User: The target is an OmpA family protein from Vibrio, possibly just one domain of it: MKKYLLSMMFIAMPAIGALEKSGTTQVDSVLSYSVFGSGDLTFNIKDRLGKCEGGFWFNKNDPGYEANISTLLSAFHANAKVNVQGHSEQRWAGSHSNYCHLYLIRLVK

The starting minibinder is: QLHLGSQDAAQEVAADLAGRYHALYEDPNPSRRDLRALERESAAALRALAPSISDNVRNVLKSILRFARRALQ

This is the structural model for those sequences.
């Protein structure tokens, strides 16, 4: 009896942060801070996610910072279709609005 | 005594100070009283952060404090 309880306790530390996923949408606006935070950047999408109502954020501490800037600006300039994913529990500290921490941005056709 | 051991609590303090920072940054004649309050509160928040609080909260607060101190010089 007690052995099963201990075994079950090893299972479930939840994964880091809930991952929120958009459908196919477009980038609506981009805001890039020069000095605030660590070069913090926010953007939002036209079909906003409830748990990412403010949008998404990332900064130069993220390994993909420069690549994600390039992808984001390409999508914004071209008004391209995108899918976006972000972690809702890693909120941006610069606003009371919930911005999800960018996991990825995918250009789609 | 201010304790910011919860990420959620630290986020709320940072977001409040960020809103006040933006308003003062954009004001051509910001109140010195408001700048001193911003400096004092951002410094206190930084001192109160537990080590587990995210770097984003810490770096946002540092940006706010640096601005307030420079504006008061």
């Amino acid at each position: 009896m007690k052995k099963y309880l201990l075994s079950m306790m090893f299972i479930a530390m939840p994964a880091i942060g809930a991952l929120e996923k958009s459908g196919t949408t477009q980038v609506d606006s981009v805001l890039s801070y020069s000095v605030f935070g660590s070069g913090d950047l926010t953007f939002n999408i036209k079909d906003r996610l409830g748990k990412c109502e403010g949008g998404f954020w990332f900064n130069k501490n993220d390994p993909g910072y420069e690549a994600n800037i390039s992808t984001l600006l390409s999508a914004f300039h071209a008004n391209a279709k995108v899918n976006v994913q972000g972690h809702s529990e890693q909120r941006w500290a610069g606003s009371h609005s919930n911005y999800c921490h960018l996991y990825l941005i995918r250009l789609v056709k | 005594q201010l304790h910011l051991g919860s990420q959620d609590a630290a986020q709320e303090v940072a977001a409040d100070l960020a809103g006040r920072y933006h308003a003062l940054y954009e004001d051509p004649n910001p109140s010195r009283r408001d700048l001193r309050a911003l400096e004092r509160e951002s410094a206190a928040a930084l001192r109160a952060l537990a080590p587990s609080i995210s770097d984003n909260v810490r770096n946002v607060l540092k940006s706010i404090l640096r601005f307030a101190r420079r504006a008061l010089q």

Reply: Every structure and every effect on binding described here comes from computation rather than experiment.

User: What does p.Ala18Val do in the binder's first helix?

Reply: Predicted affinity falls sharply. Ala18 rests against Phe36 and Gly94 in the target's loops, and with valine the complex cannot be modelled reliably. Valine branches close to the backbone, so it may crowd a spot that a methyl group fits. The starting design remains the current lead.

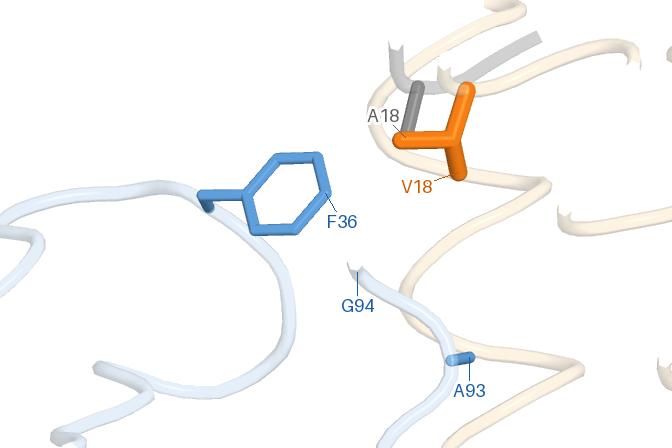
The swap p.Ala18Val near target Phe36, Ala93 and Gly94, with the old side chain in gray, the new one in orange and target residues in blue. Throughout, dashed lines are the polar contacts of just the one model drawn; the text counts only contacts that most of the models share.

User: How about p.Ala15Leu, a turn earlier?

Reply: There is a large fall in predicted affinity. Ala15 makes a backbone-to-backbone hydrogen bond with target Ala93 and lies against Ser95 and His96. Leucine leaves no dependable binding arrangement, perhaps because its bulk holds the two backbones apart.

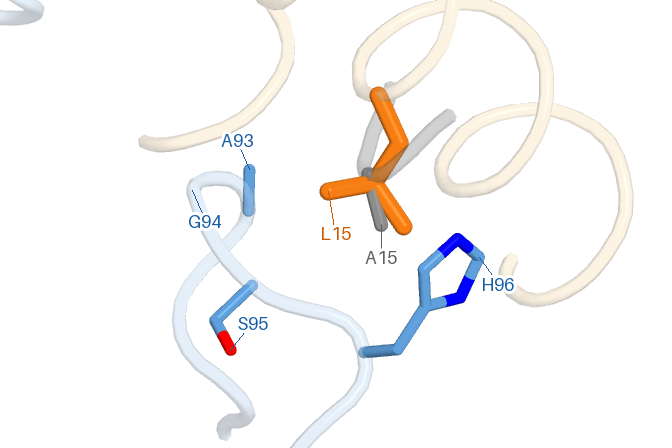
The swap p.Ala15Leu beside target Ala93, Gly94, Ser95 and His96.

User: What happens with p.Ala18Tyr?

Reply: Predicted affinity falls, though less than with valine. The ring replaces alanine's small contact with target Phe36 and Gly94, and its placement is uncertain. Crowding is plausible, but size alone cannot explain why tyrosine costs less.

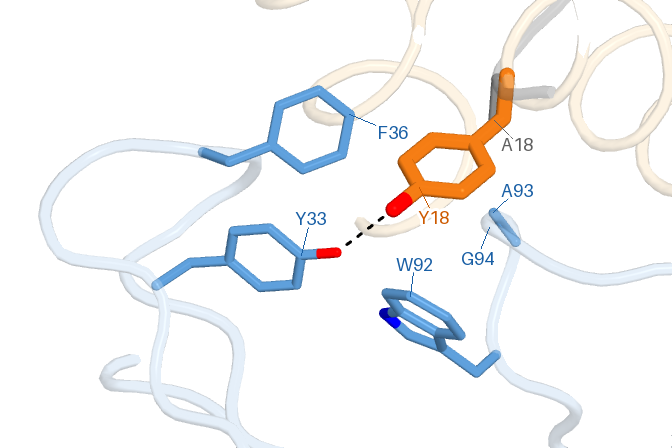
The swap p.Ala18Tyr among target Tyr33, Phe36, Trp92 and Gly94.

User: And p.Ala18Ser?

Reply: Predicted affinity rises, and this becomes the current lead. Serine stays against target Gly94 but gives up Phe36, which now meets binder Ile64 in the third helix. No new hydrogen bond appears at the serine, so the benefit may come from a small residue letting the helices settle differently.

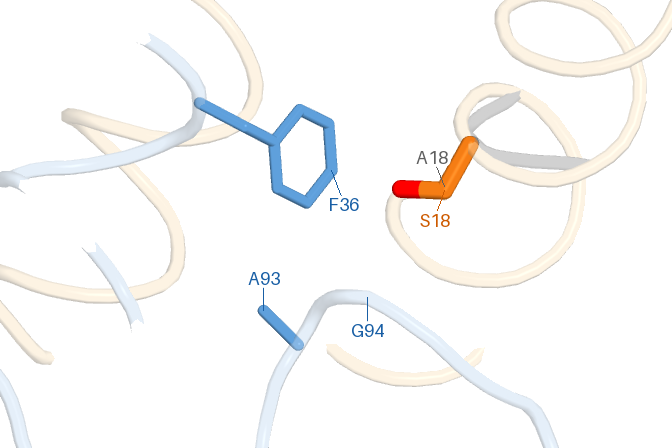
The swap p.Ala18Ser next to target Phe36, Ala93 and Gly94.

User: What does p.Gln11Glu do in the first helix?

Reply: It brings a steep fall in predicted affinity. In the current lead, Gln11 lies along target Arg91 and hydrogen bonds to the Trp92 backbone. Glutamate keeps the Arg91 contact and adds a salt bridge, but loses the backbone bond, possibly because it lacks glutamine's amide donor. Binder Val57 also leaves target Ala93, and binder Ile64 leaves Phe36. An attractive charge pair can come at the expense of the wider fit.

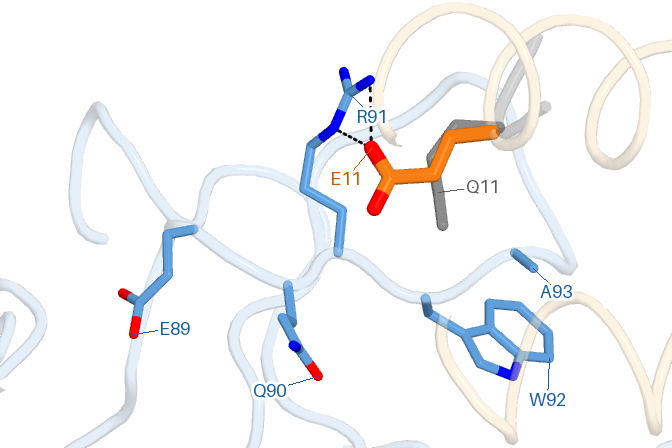
The swap p.Gln11Glu near target Arg91, Trp92 and Ala93.

User: In the third helix, what about p.Val60Ala?

Reply: Predicted affinity falls. Val60 spans target Phe36 and Ala93, while alanine reaches only Phe36. Binder Ala15 and Val57 lose their contacts with Ala93, and binder Asn56 trades its hydrogen bond to Asp40 for one to the Arg91 backbone. Valine seems to fill a space that steadies its neighbors.

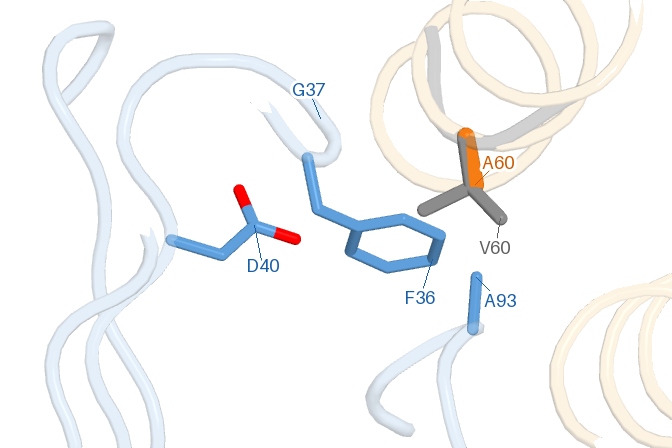
The swap p.Val60Ala with target Phe36, Gly37, Asp40 and Ala93.

User: How does p.Asn56Ser fare in that helix?

Reply: Predicted affinity falls a long way. Asn56 hydrogen bonds to target Asp40 and the Ala93 backbone while resting on Trp57, in a strand. Serine keeps Trp57 and bonds to target Asn59, but appears too short for the original partners. Binder Gln11 gains contact with Ala93, yet Glu12 loses its bond to target His96, and Val57 and Ile64 lose their nonpolar contacts.

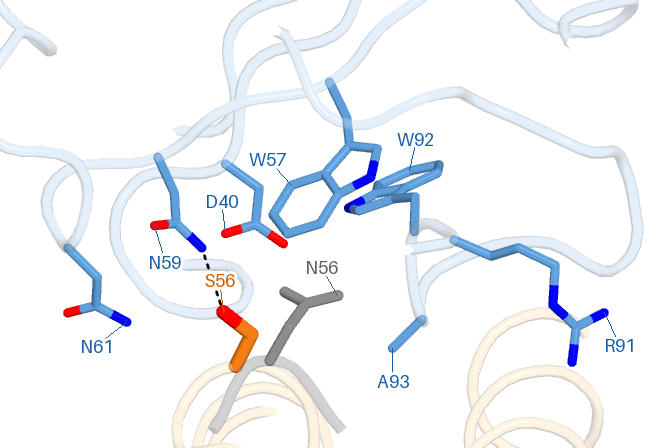
The swap p.Asn56Ser among target Asp40, Trp57, Asn59 and Ala93.

User: What about p.Val60Asp?

Reply: The fall in predicted affinity is large, and no trustworthy complex emerges. Valine's place between target Phe36 and Ala93 is nonpolar. A carboxylate there would probably shed water without adequate compensation, and nearby target Asp40 could repel it.

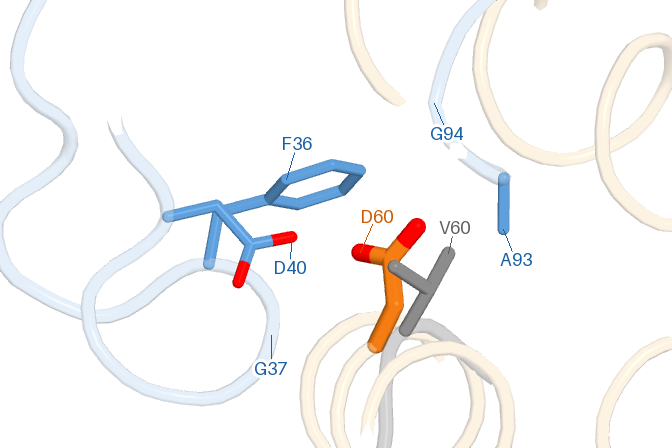
The swap p.Val60Asp, with the variant overlaid on the earlier design's pose, near target Phe36, Asp40 and Ala93.

User: What comes of p.Asn56Phe?

Reply: Predicted affinity falls heavily, and the binding arrangement becomes uncertain. A phenyl ring might seem a good partner for target Trp57, but it cannot replace asparagine's hydrogen bonds to Asp40 and Ala93, and it may be too bulky.

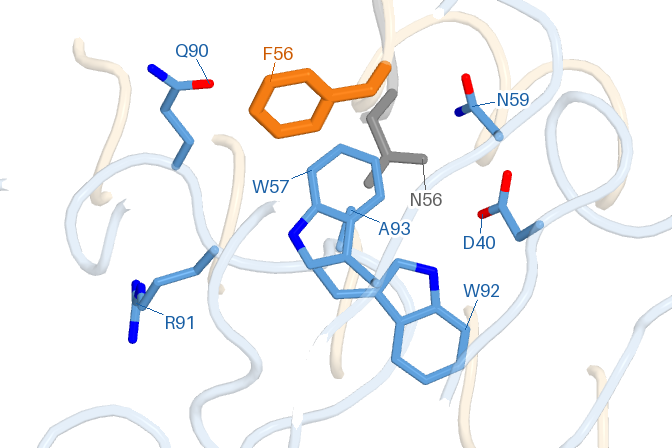
The swap p.Asn56Phe near target Asp40, Trp57, Trp92 and Ala93.

User: Back in the first helix, what does p.Ala15Ile do?

Reply: As with leucine, predicted affinity falls sharply and no reliable complex forms in the model. Both results suggest that the close approach to target Ala93, Ser95 and His96 leaves little room beyond alanine's methyl group.

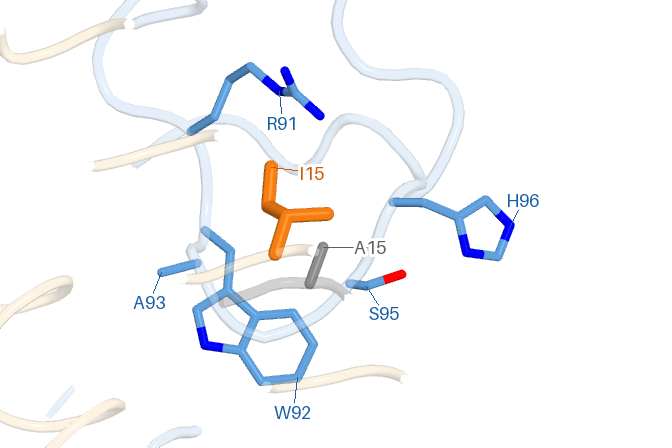
The swap p.Ala15Ile beside target Ala93, Ser95 and His96.

User: And p.Ser63Glu in the third helix?

Reply: That swap makes predicted affinity fall. Ser63 touches target Phe36 and hydrogen bonds to the backbone at Val35 and Gly37. Glutamate lies against Val35 and Phe36 without those bonds, and binder Ile64 slips off Phe36. A short hydroxyl, able to donate and accept, seems better matched to this loop.

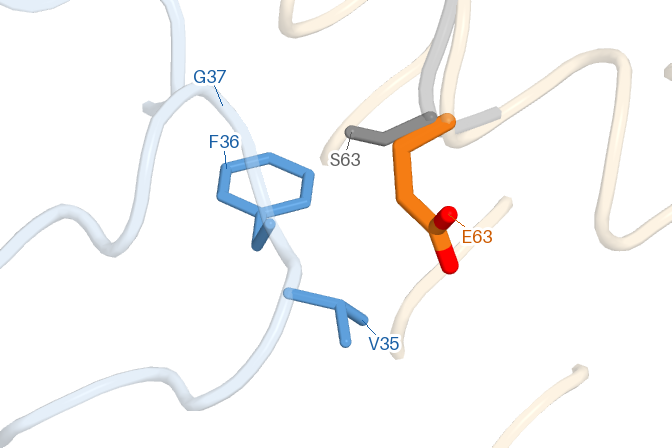
The swap p.Ser63Glu against target Val35, Phe36 and Gly37.

User: What about p.Asn59Asp, a turn before it?

Reply: Predicted affinity rises, so this swap joins Ser18 in the current lead. Like asparagine, aspartate touches target Gly37 and hydrogen bonds to Ser38, and it adds a bond to target Asn61. It keeps nearly the same shape while offering a stronger acceptor, which may explain the gain.

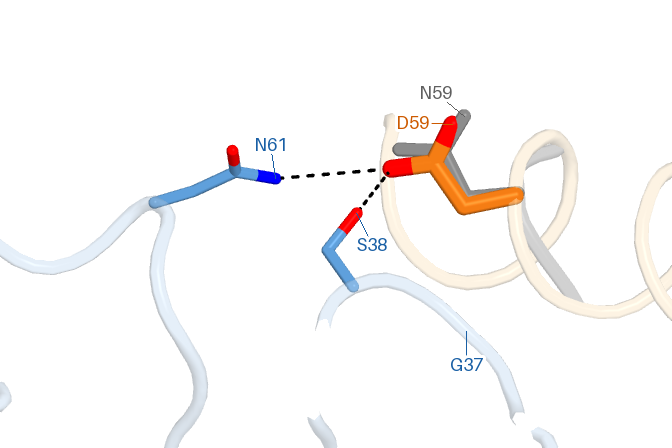
The swap p.Asn59Asp with target Gly37, Ser38 and Asn61.

User: How does p.Ala14Trp turn out in the first helix?

Reply: Predicted affinity falls steeply. Ala14 only grazes target Ala93, whereas tryptophan presses against it, and binder Ala15 loses its backbone bond to that residue. Target Arg91 switches its salt bridge from binder Glu12 to Asp8. Binder Gln11 gains a bond to the Ser95 backbone, and Glu12 rests on His96. The ring apparently pushes the helix into a less favorable position.

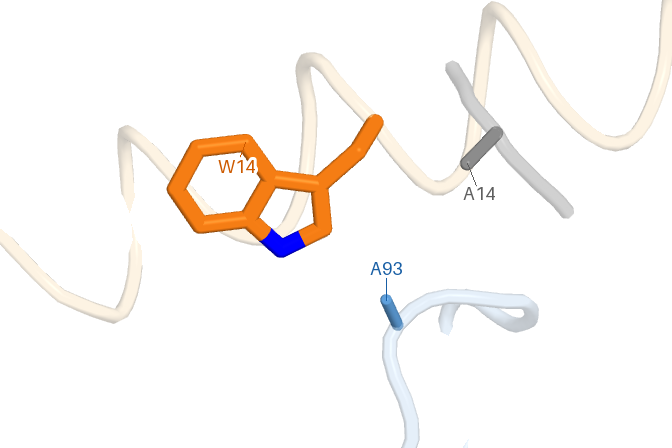
The swap p.Ala14Trp next to target Ala93.

User: What does p.Asn56Gln do?

Reply: Predicted affinity falls, though less than with serine or phenylalanine. Glutamine keeps target Trp57 and the Ala93 backbone bond, adds packing against Trp92 and Ala93, and bonds to the Arg91 backbone. Binder Ser18 also gains a bond to the Ala93 backbone. However, the Asp40 bond disappears and binder Val57 leaves Ala93. The longer amide probably sits wrongly for Asp40, and the added contacts do not compensate.

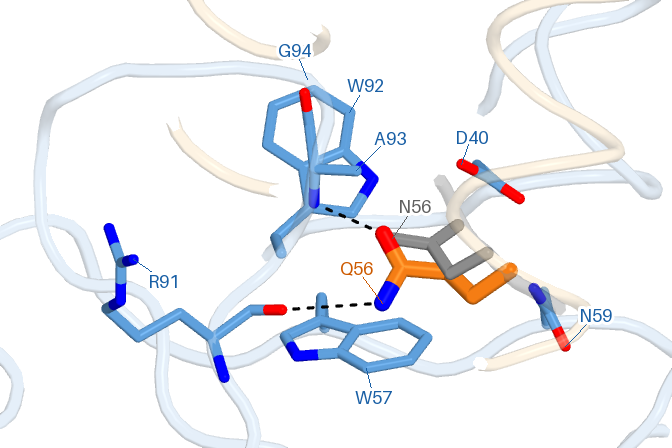
The swap p.Asn56Gln among target Asp40, Trp57, Arg91, Trp92 and Ala93.

User: And p.Tyr21Asp in the first helix?

Reply: A large fall in predicted affinity follows, with no dependable placement of the binder. Tyr21 lies against target Phe36. A short, charged aspartate is unlikely to cover that aromatic surface as a ring does.

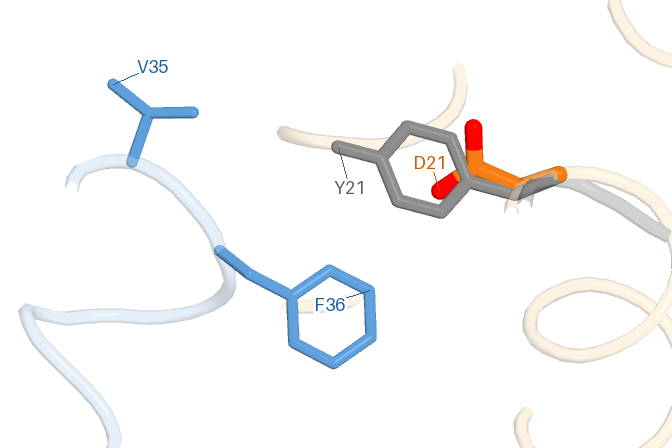
The swap p.Tyr21Asp, with the variant overlaid on the earlier design's pose, near target Val35 and Phe36.

User: What happens with p.Val60Trp?

Reply: Predicted affinity falls sharply, and the model cannot settle on a convincing complex. Tryptophan is hydrophobic, but probably overfills valine's space between target Phe36 and Ala93. Together with alanine and aspartate, it suggests that both size and nonpolar character matter here.

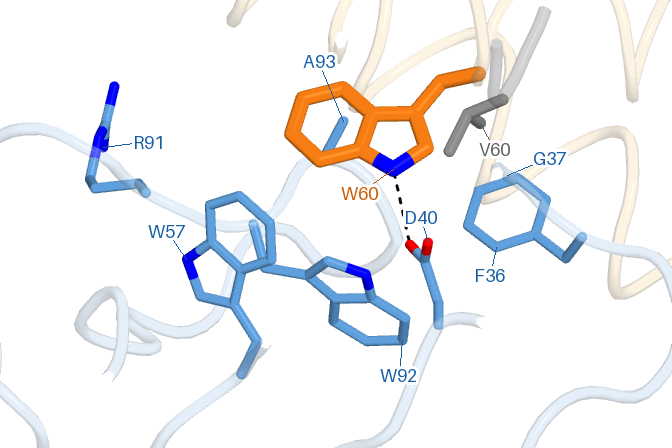
The swap p.Val60Trp among target Phe36, Asp40, Trp57 and Ala93.

User: What about p.His22Arg in the first helix?

Reply: Predicted affinity rises, and the current lead now carries Arg22 alongside Ser18 and Asp59. Histidine rests on target Tyr33 and Phe36. Arginine gives up those contacts and hydrogen bonds to the Gly94 backbone. Its long, flexible side chain can carry a donor to a backbone carbonyl, which seems worth more here than histidine's packing.

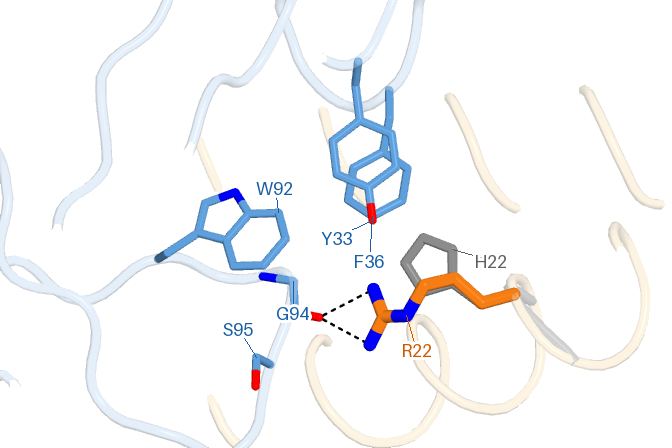
The swap p.His22Arg, with the old binder overlaid on the new pose, near target Tyr33, Phe36 and Gly94.

User: What does p.Asn56Ser do in this current lead?

Reply: Once again, predicted affinity falls a long way. Asparagine's bonds to target Asp40 and Ala93 are lost, and serine only brushes target Trp57, Asn59 and Ala93. The swaps carried forward since the earlier round do not make up for its short reach.

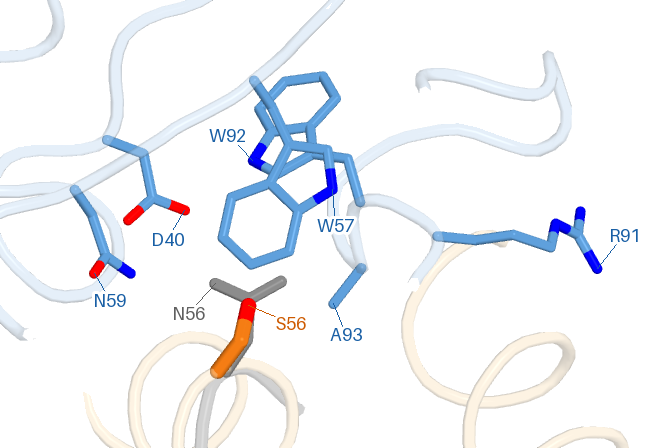
The swap p.Asn56Ser in the updated design, near target Asp40, Trp57, Asn59 and Ala93.

User: And p.Arg33Glu in the second helix?

Reply: Predicted affinity stays about the same, and the swap is not kept. Neither arginine nor glutamate makes a lasting contact with the target, which probably explains why reversing the charge matters so little.

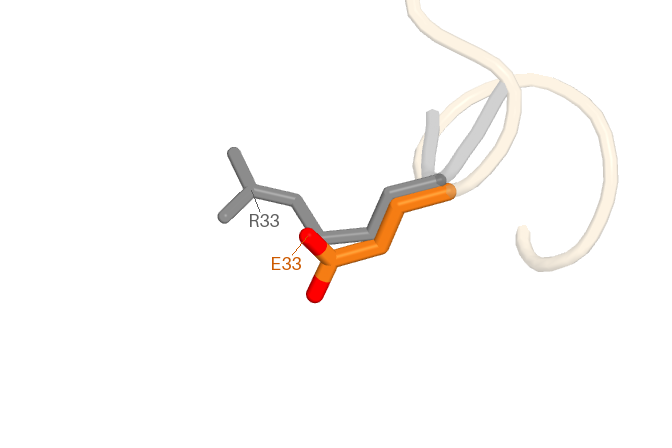
The swap p.Arg33Glu, with no target residue close enough to be drawn.

User: Which design comes out best overall?

Reply: The one carrying p.Ala18Ser/p.Asn59Asp/p.His22Arg. Its predicted affinity is far above that of the starting design, and its interface is modelled with confidence. Its sequence is: QLHLGSQDAAQEVAADLSGRYRALYEDPNPSRRDLRALERESAAALRALAPSISDNVRDVLKSILRFARRALQ

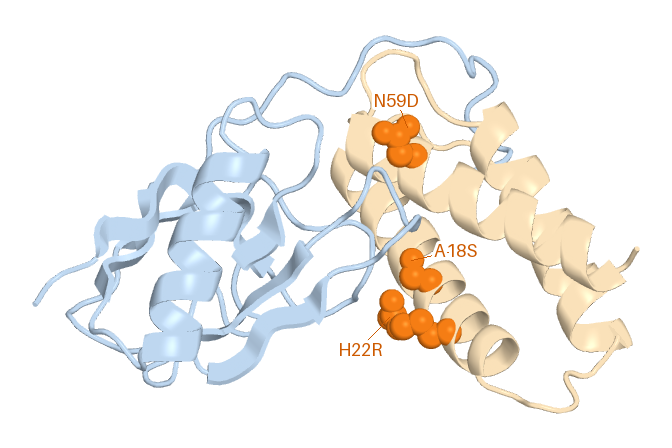
The whole final complex, with the target in pale blue, the binder in pale orange and the side chains that differ from the start as orange spheres.

User: So what does this target want from a binder?

Reply: The predictions favor two helices fitted closely against the target loops around Phe36 and Ala93, with many hydrogen bonds directed at the target's backbone.

On the binder's first helix, they favor small residues at 14, 15 and 18, with alanine at 15 and serine at 18. Position 11 suits a neutral amide that bonds to the Trp92 backbone, while Glu12 pairs with target Arg91 and His96. Position 21 suits a ring against Phe36, and position 22 a long donor reaching Gly94.

On the third helix, they favor asparagine at 56, linking target Asp40 and Ala93, and a medium nonpolar residue at 60, flanked by Val57 on Ala93 and Ile64 on Phe36. Aspartate suits 59, where its bond to target Ser38 persists in the final model, although the one to Asn61 does not. A short hydroxyl suits 63, beside the backbone of Val35 and Gly37.

The predictions disfavor bulk at 14, 15, 18 and 60, trimming 60 to alanine, and every replacement tried for Asn56. Negative charge fares well at 59 but poorly at 11, 21, 60 and 63. Above all, they warn against gaining a new contact at the cost of the close fit around Phe36 and Ala93.